Interviewer: What kind of surface does this antibody Fv cover?

Designer: A patch of helices and loops on a type II toxin-antitoxin system RelE/ParE family toxin from Synechococcus lacustris. It is rich in arginine, with aromatic and aliphatic side chains and some glutamate mixed in.

Interviewer: Here is the target sequence: MIDFAFHPEAQNEFKFSIDIYEEYEKSLGHKFAVEVFRTVERILMYPDAWPFINSSIRRCLLRRFPYGIIYAYNKQKEEIIVLAVMHLHRDPKYWVYRV

And here is the starting binder: VH: DVQLQESGPSLVKPSQTLSLTCSVTGDSSLWDEWSWIRKFPGNRLEYMGYVFGPDHTDYNPSLKSRISITRDTSKNQYYLDLNSVTTEDTATYYCANDDYGYWGQGTLVTVSA VL: DIVLTQSPATLSVTPGNSVSLSCRASQSVSKELHWYQQKSHESPRLLIKYASTLQSGIPSRFSGSGSGTDFTLSINSVETEDFGMYFCQQDFMFPSTFGGGTKLEIK

Folding the sequences together gives this model.
Amino acid sequence: MIDFAFHPEAQNEFKFSIDIYEEYEKSLGHKFAVEVFRTVERILMYPDAWPFINSSIRRCLLRRFPYGIIYAYNKQKEEIIVLAVMHLHRDPKYWVYRV
Amino acid sequence: DVQLQESGPSLVKPSQTLSLTCSVTGDSSLWDEWSWIRKFPGNRLEYMGYVFGPDHTDYNPSLKSRISITRDTSKNQYYLDLNSVTTEDTATYYCANDDYGYWGQGTLVTVSA
Amino acid sequence: DIVLTQSPATLSVTPGNSVSLSCRASQSVSKELHWYQQKSHESPRLLIKYASTLQSGIPSRFSGSGSGTDFTLSINSVETEDFGMYFCQQDFMFPSTFGGGTKLEIK
């Protein structure tokens, strides 16, 4: 069983993005949150299936929303940490320090 | 409730672009997913791609750069363009909404010289 | 792509009897498996979402079960209006994919 956690700043990004989508339309923030959790489920089921974006960090794209889940997988410890819930138009440098 | 209707040519020549329109009536949202799905002779269904929100699209890799799905919000219409068609693209084409609860009636497109 | 294999390809049944249709995925799709009915000259009609959630307006004689790779659509006491094609669809991994269908026909 793989242990899973959000980096605190990734959790804050997630909450902030929910609020942004809720401003566009009522319940859209909920639809976004559901899609994030579905993407996390895909990561947990297939932690090695998603492309690397650097030597050790992977990205799994959300369906529908222009976001990706940035995560690190430690196979030996069976641990996953979500480093960012990142809008695809952002420069990825901002989460590099969360490793 | 939402109603969908496909329209466009029933016959297209090889190498041309197949262009279809999905017209939507009833309650719909900018933030619904609008998909194109086709059914080949022999009952094989293929998911082609979708548009969601203002301009987010995703396409089946099997169609690569041949496919484009666009929208016109003022007309509540969604468009499928499939470039460089061959006889293998002969199928019934459907548009469908967010959770696949509403499908259009389908339009048969034959690709033939 | 995730391959969905439906069996049997054709199922002949006398009205009043019960049937089960199978859909098997080449890899786990969790519960993201949906069932459709399509009659001649009609568009697909969604019956079941997420393996087991019966859609509004669908008769209670339809039910779905399964998770992971093995899924079943059951029809209790088949009625004459139930004859037609049945398709499964996974929406867990992009692109979404469909099974080859099971034809339900009168015996």

HC and LC mark the binder's heavy and light chain residues, numbered sequentially along each chain. What kind of evidence do we have?

Designer: Every structure and every effect on binding comes from computational prediction, with nothing measured in a laboratory.

Interviewer: How do you categorise the first trial, HC L30I?

Designer: As affinity-enhancing in the prediction, so it becomes the parent sequence, the best design so far and the base for further changes. Neither side chain at this CDR-H1 position holds a target contact. Elsewhere, HC D32 gains a salt bridge to target K31, and LC D91 trades its salt bridge with target R63 for a backbone hydrogen bond. The benefit is probably indirect, perhaps through loop shape.

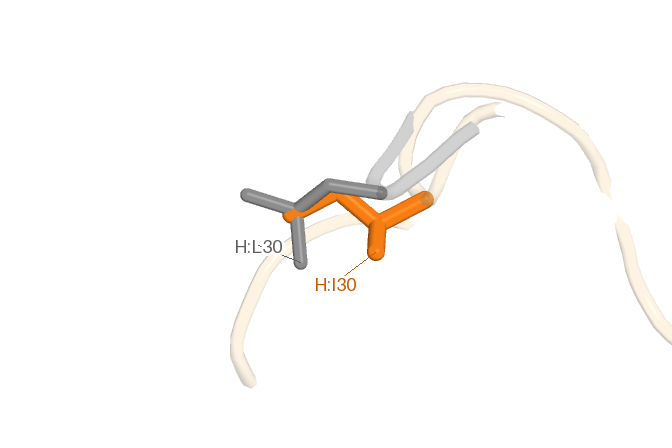
HC L30I, with the old side chain gray and the new one orange; target residues, blue in close-ups, are too distant to appear here. The close-ups each come from a single predicted structure, whose polar contacts are dashed; the discussion ignores those that don't recur across predictions.

Interviewer: What consequence does HC D99S have for binding?

Designer: Essentially none is predicted, and the parent sequence stays. Serine gives up this CDR-H3 aspartate's salt bridges to target K31 and R64. However, HC D98 picks up target K31 and LC D91 pairs with target R63, so other acidic residues may cover the loss.

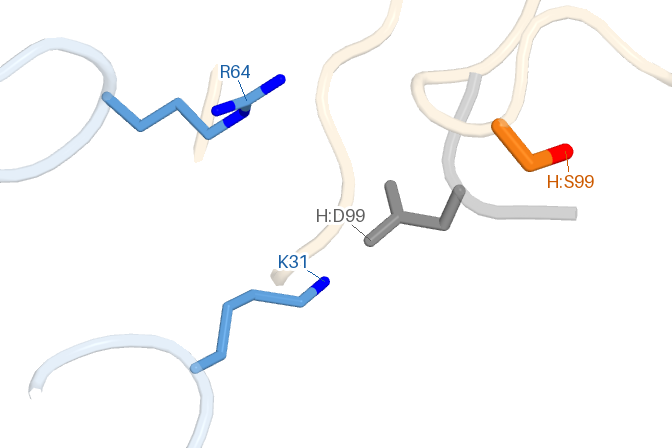
HC D99S beside target K31 and R64.

Interviewer: Is binding gained or reduced with HC F52K?

Designer: Greatly reduced, the model says. Lysine in CDR-H2 still lies against target R64 and F65, as phenylalanine does, but target K31 loses its bonds to HC W31, D32 and D99. A flexible, positive side chain is probably a poor substitute for a fitted ring on this basic patch.

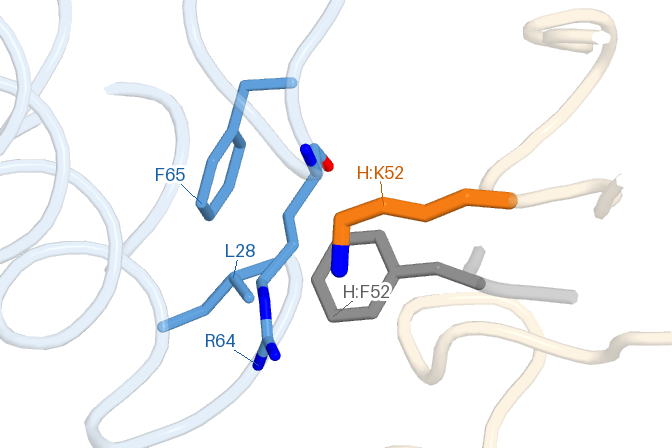
HC F52K with target L28, R64 and F65.

Interviewer: How should HC S29E rank against the parent sequence?

Designer: Level in predicted binding, so it isn't kept. The CDR-H1 serine's hydrogen bond to target E25 gives way to two negative charges sitting close together. That looks unfavourable, but new packing elsewhere, against target R63 and F65, may offset it, or the bond may matter little.

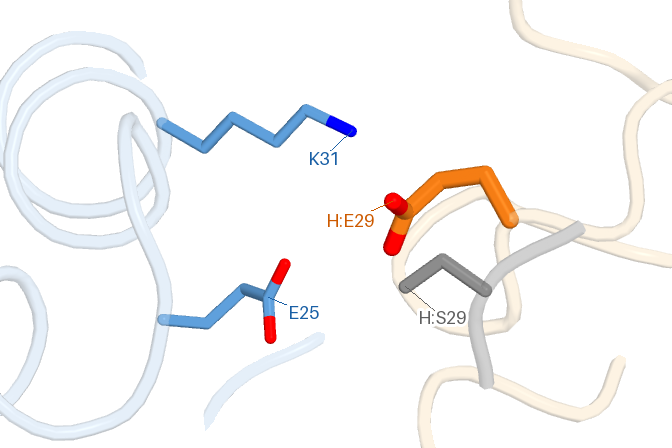
HC S29E near target E25 and K31.

Interviewer: What's the verdict on LC S28T?

Designer: Neutral, with computed binding about unchanged and the parent sequence retained. Serine in CDR-L1 rests against target M45, and threonine also reaches target Y46, without evident benefit.

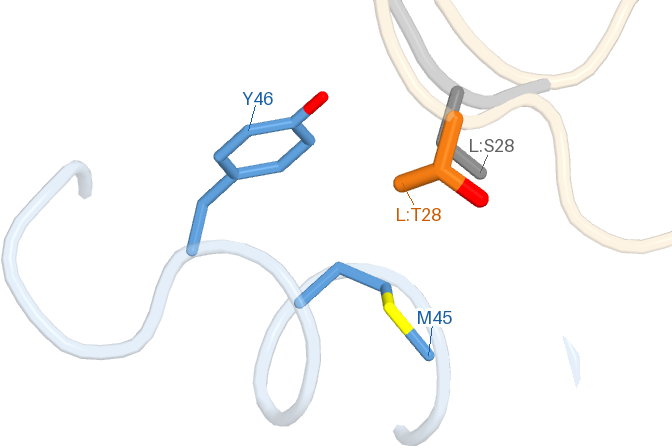
LC S28T next to target M45 and Y46.

Interviewer: How do you categorise LC S30Y together with LC F92L?

Designer: As affinity-reducing, by prediction. In CDR-L1, tyrosine lies against target E41 and M45 but lacks the serine's hydrogen bond to E41. In CDR-L3, leucine keeps the backbone hydrogen bond and packing with target R42 but loses the phenylalanine's reach to E41 and M45. Either loss could be responsible.

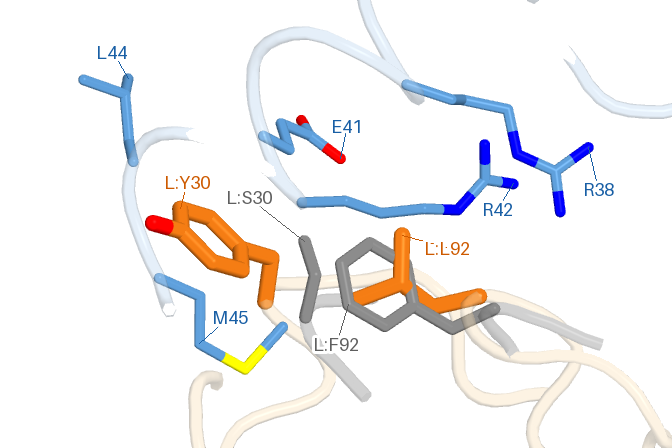
LC S30Y and LC F92L among target R38, E41, R42 and M45.

Interviewer: What does HC E33R do to binding?

Designer: It is expected to become much weaker. This CDR-H1 glutamate forms salt bridges with target R63 and R64. Arginine puts a positive charge beside both, presumably turning attraction into repulsion.

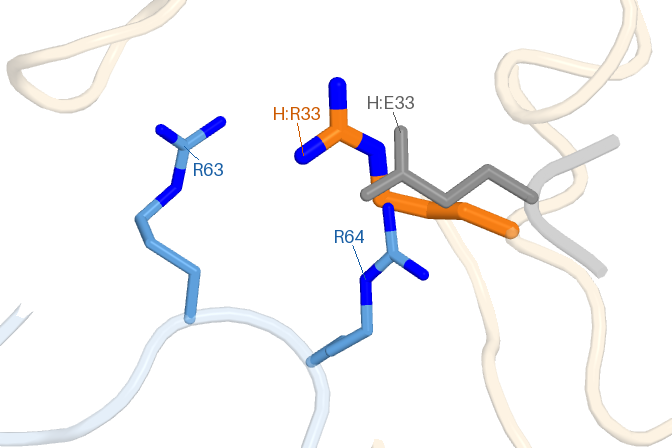
HC E33R facing target R63 and R64.

Interviewer: Is binding gained or reduced with LC F94S?

Designer: Neither, in the model, so the parent sequence stands. The CDR-L3 phenylalanine only grazes target R63, and serine makes no lasting contact. LC D91 also loses its backbone hydrogen bond to that arginine. The ring seems to contribute little here.

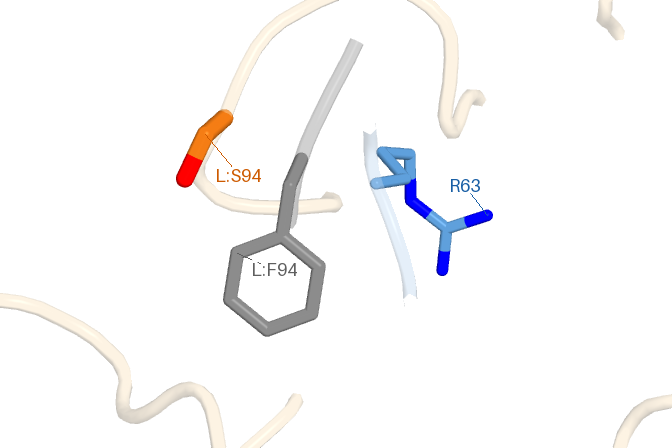
LC F94S near target R63.

Interviewer: Where does HC Y50L rank?

Designer: Far below the parent sequence in predicted binding. This CDR-H2 tyrosine lies against target R63 and R64 and hydrogen-bonds to the R64 backbone. Leucine has neither the ring nor the hydroxyl, which plausibly explains the drop, but the variant can't be placed reliably, so its contacts are unknown.

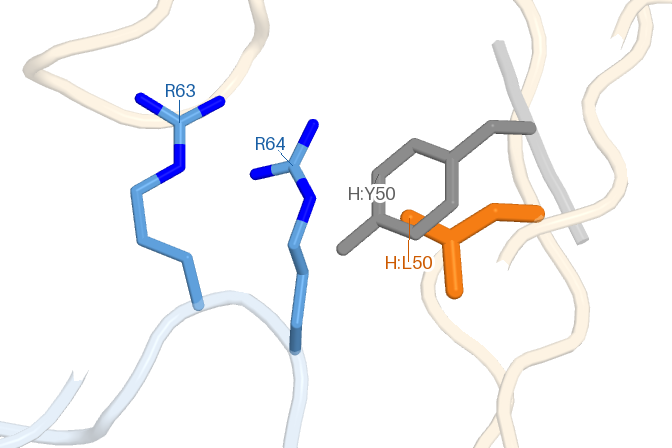
HC Y50L with target R63 and R64.

Interviewer: What's the verdict on HC F52W?

Designer: Unfavourable, with weaker binding predicted. Tryptophan keeps the packing against target R64 and F65, but HC W31 loses its backbone hydrogen bond to target K31, as it does in the lysine variant. Staying aromatic costs less than adding positive charge, yet the site seems to suit phenylalanine's size and shape.

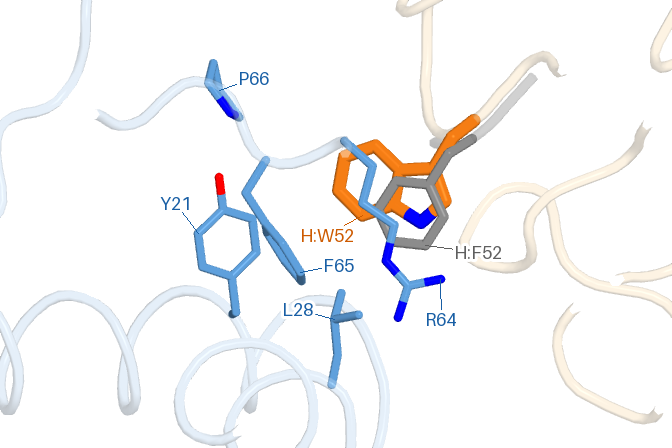
HC F52W among target Y21, L28, R64, F65 and P66.

Interviewer: Which category fits HC D98T combined with LC E32D?

Designer: Affinity-enhancing, as modelled, and both join the parent sequence. In CDR-H3, the aspartate only brushes target R63, and threonine has no stable contact. In CDR-L1, the shorter aspartate keeps the salt bridge to target R38 while no longer sitting close to the negative target E41. LC D91 also regains its salt bridge to target R63. Less repulsion is a plausible reason, but neither change is tried alone.

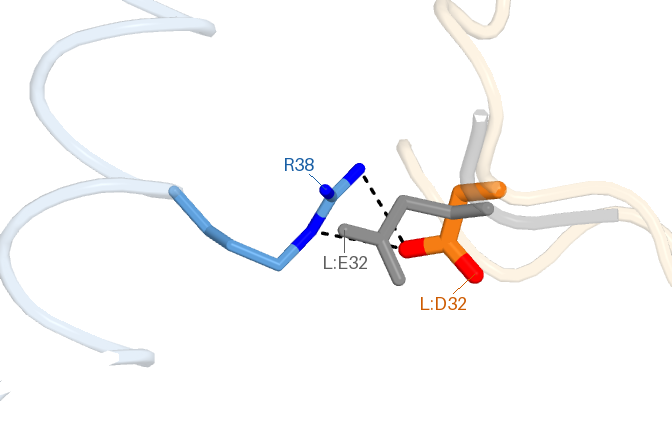
LC E32D beside target R38.

Interviewer: What consequence does LC S28L have?

Designer: Predicted binding is about unchanged, so serine stays. Both residues touch target M45 and hydrogen-bond to target Y46 through the backbone, an interaction that needs no particular side chain.

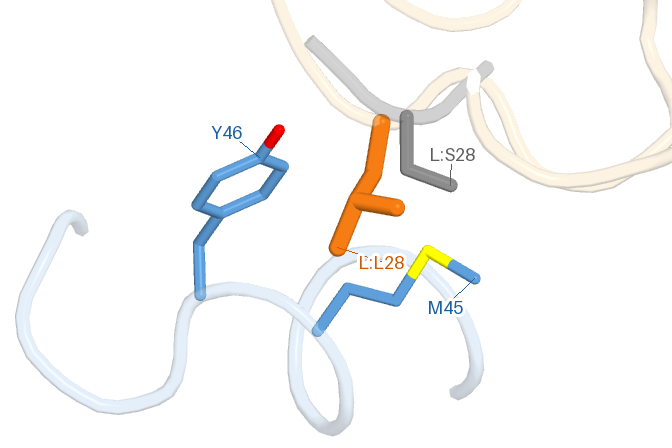
LC S28L with target M45 and Y46.

Interviewer: Is binding gained or reduced with LC D91H plus LC F92L?

Designer: Sharply reduced, by prediction. Histidine replaces the CDR-L3 salt bridge to target R63 with a hydrogen bond and packing. Leucine holds target R42 and M45 but loses E41, and HC Y50 shifts its hydrogen bond from the backbone of target R64 to that of R63. Lost charge pairing and the missing ring may both contribute.

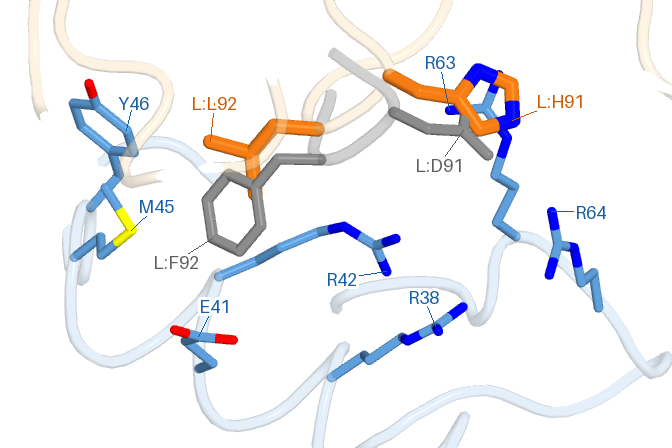
LC D91H and LC F92L with target E41, R42, M45, R63 and R64.

Interviewer: How should HC Y50R with LC D91P rank?

Designer: Far below the parent sequence in computed binding. The pair removes the tyrosine that grips target R64 and the aspartate that pairs with target R63. Extra positive charge could repel those arginines, and proline could distort CDR-L3, but there is no dependable model of the complex to show either.

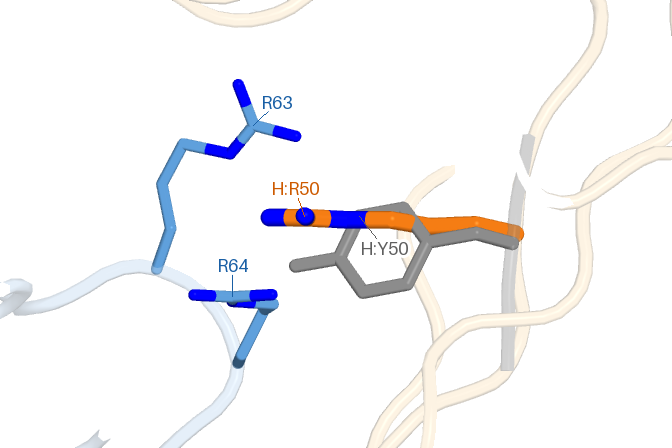
HC Y50R laid onto the earlier design's pose, with target R63 and R64.

Interviewer: What's the verdict on HC S29R?

Designer: Neutral for predicted binding, and it isn't carried forward. Serine's hydrogen bond to target E25 disappears, and arginine finds no regular partner despite its opposite charge. Since glutamate is tolerated too, this position probably carries little of the interface.

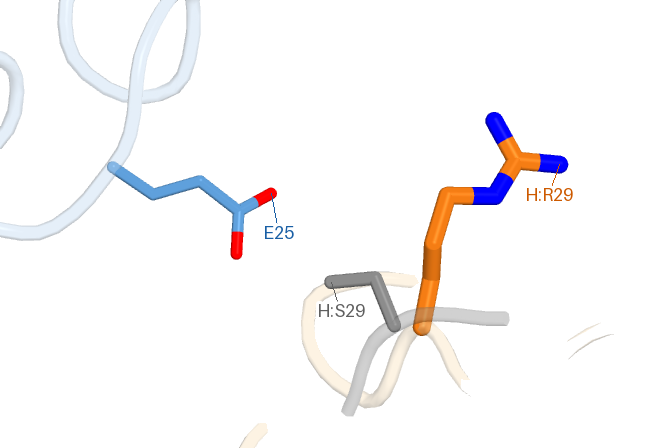
HC S29R near target E25.

Interviewer: How do you categorise HC Y50S with LC S30N?

Designer: As affinity-reducing in the model. Serine loses the tyrosine's packing and hydrogen bond with target R64 and just skims target R63, though HC D58 gains a salt bridge there. Asparagine preserves the hydrogen bond to target E41 and adds contact with target M45. The missing tyrosine is the likelier cause, given HC Y50L, but this trial doesn't separate them.

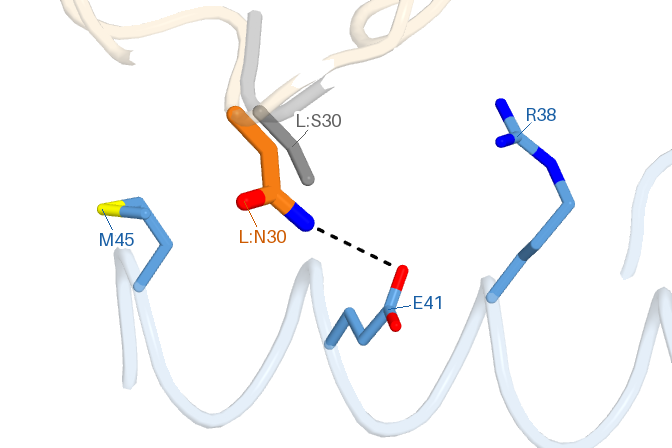
LC S30N beside target R38, E41 and M45.

Interviewer: What consequence does LC F94P have?

Designer: Binding is predicted to become stronger, and proline enters the parent sequence. Phenylalanine now rests against target R63, whereas proline meets target W50. Some packing is lost elsewhere, and LC K49 comes near the like-charged target R64. Because serine here is neutral in an earlier parent sequence, simply removing phenylalanine is probably not enough. Proline may help by fitting against the tryptophan ring or stiffening CDR-L3.

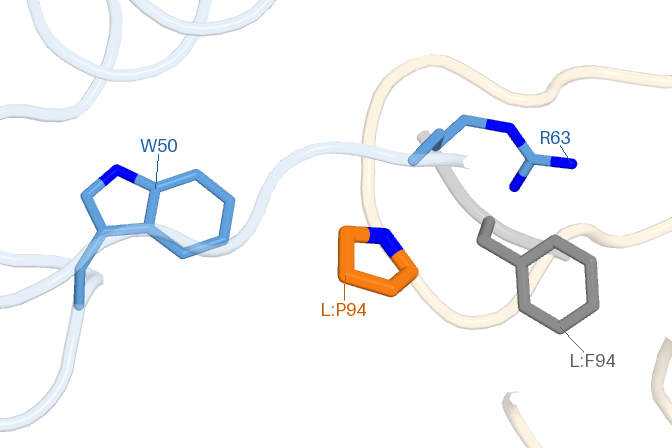
LC F94P with target W50 and R63.

Interviewer: Is binding gained or reduced with LC F92D?

Designer: Greatly reduced, according to the prediction. The phenylalanine spreads across target E41, R42, M45 and Y46. Aspartate would remove that broad surface and bring negative charge near target E41, though this is inference, since the variant's placement is uncertain.

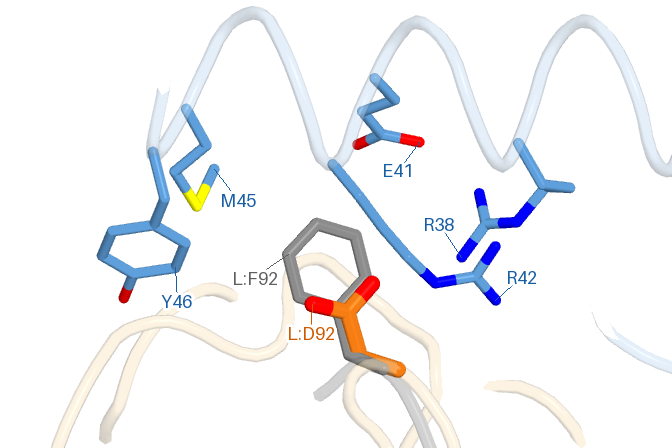
LC F92D laid onto the earlier design's pose, with target E41, R42, M45 and Y46.

Interviewer: Which design comes out best overall?

Designer: The one carrying HC L30I, HC D98T, LC E32D and LC F94P. It ranks far above the start in predicted binding, and its interface is modelled with confidence. Its sequence is: VH: DVQLQESGPSLVKPSQTLSLTCSVTGDSSIWDEWSWIRKFPGNRLEYMGYVFGPDHTDYNPSLKSRISITRDTSKNQYYLDLNSVTTEDTATYYCANTDYGYWGQGTLVTVSA VL: DIVLTQSPATLSVTPGNSVSLSCRASQSVSKDLHWYQQKSHESPRLLIKYASTLQSGIPSRFSGSGSGTDFTLSINSVETEDFGMYFCQQDFMPPSTFGGGTKLEIK

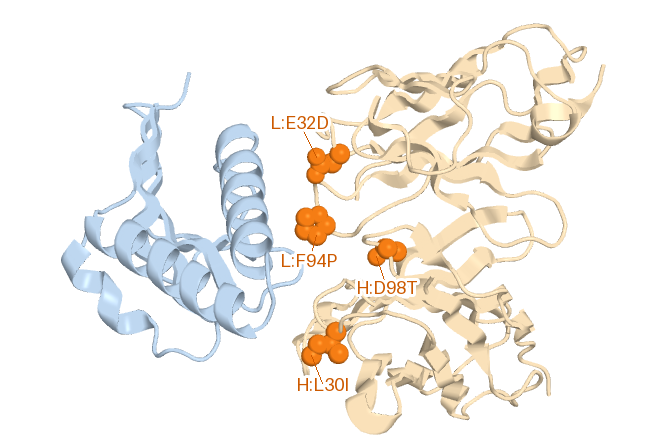
The whole final complex, with the target pale blue, the binder pale orange and the side chains that differ from the start as orange spheres.

Interviewer: So what does this target want from a binder?

Designer: The predictions favour acidic side chains facing its basic residues. The clearest case is HC E33, against target R63 and R64. In the final model, the short LC D32 pairs with target R38 and R42, while HC D32 and D99 meet target K31, although HC D99 can be spared. Aspartate at LC 91 looks worth keeping, but that evidence comes only from paired changes.

They also favour particular rings: tyrosine at HC 50 for target R64 and its backbone, phenylalanine at HC 52 against target R64 and F65, and phenylalanine at LC 92 across target E41, R42, M45 and Y46. HC W31 covers target Y21, Y24 and L28, though no trial tests it. Proline suits LC 94 beside target W50, and isoleucine at HC 30 appears to help without touching the target.

HC 29 and LC 28 accept the substitutions tried without gaining from them. What the predictions warn against is positive charge at HC 33 or HC 52, a bulkier ring at HC 52, and giving up the aromatic side chain at HC 50 or LC 92.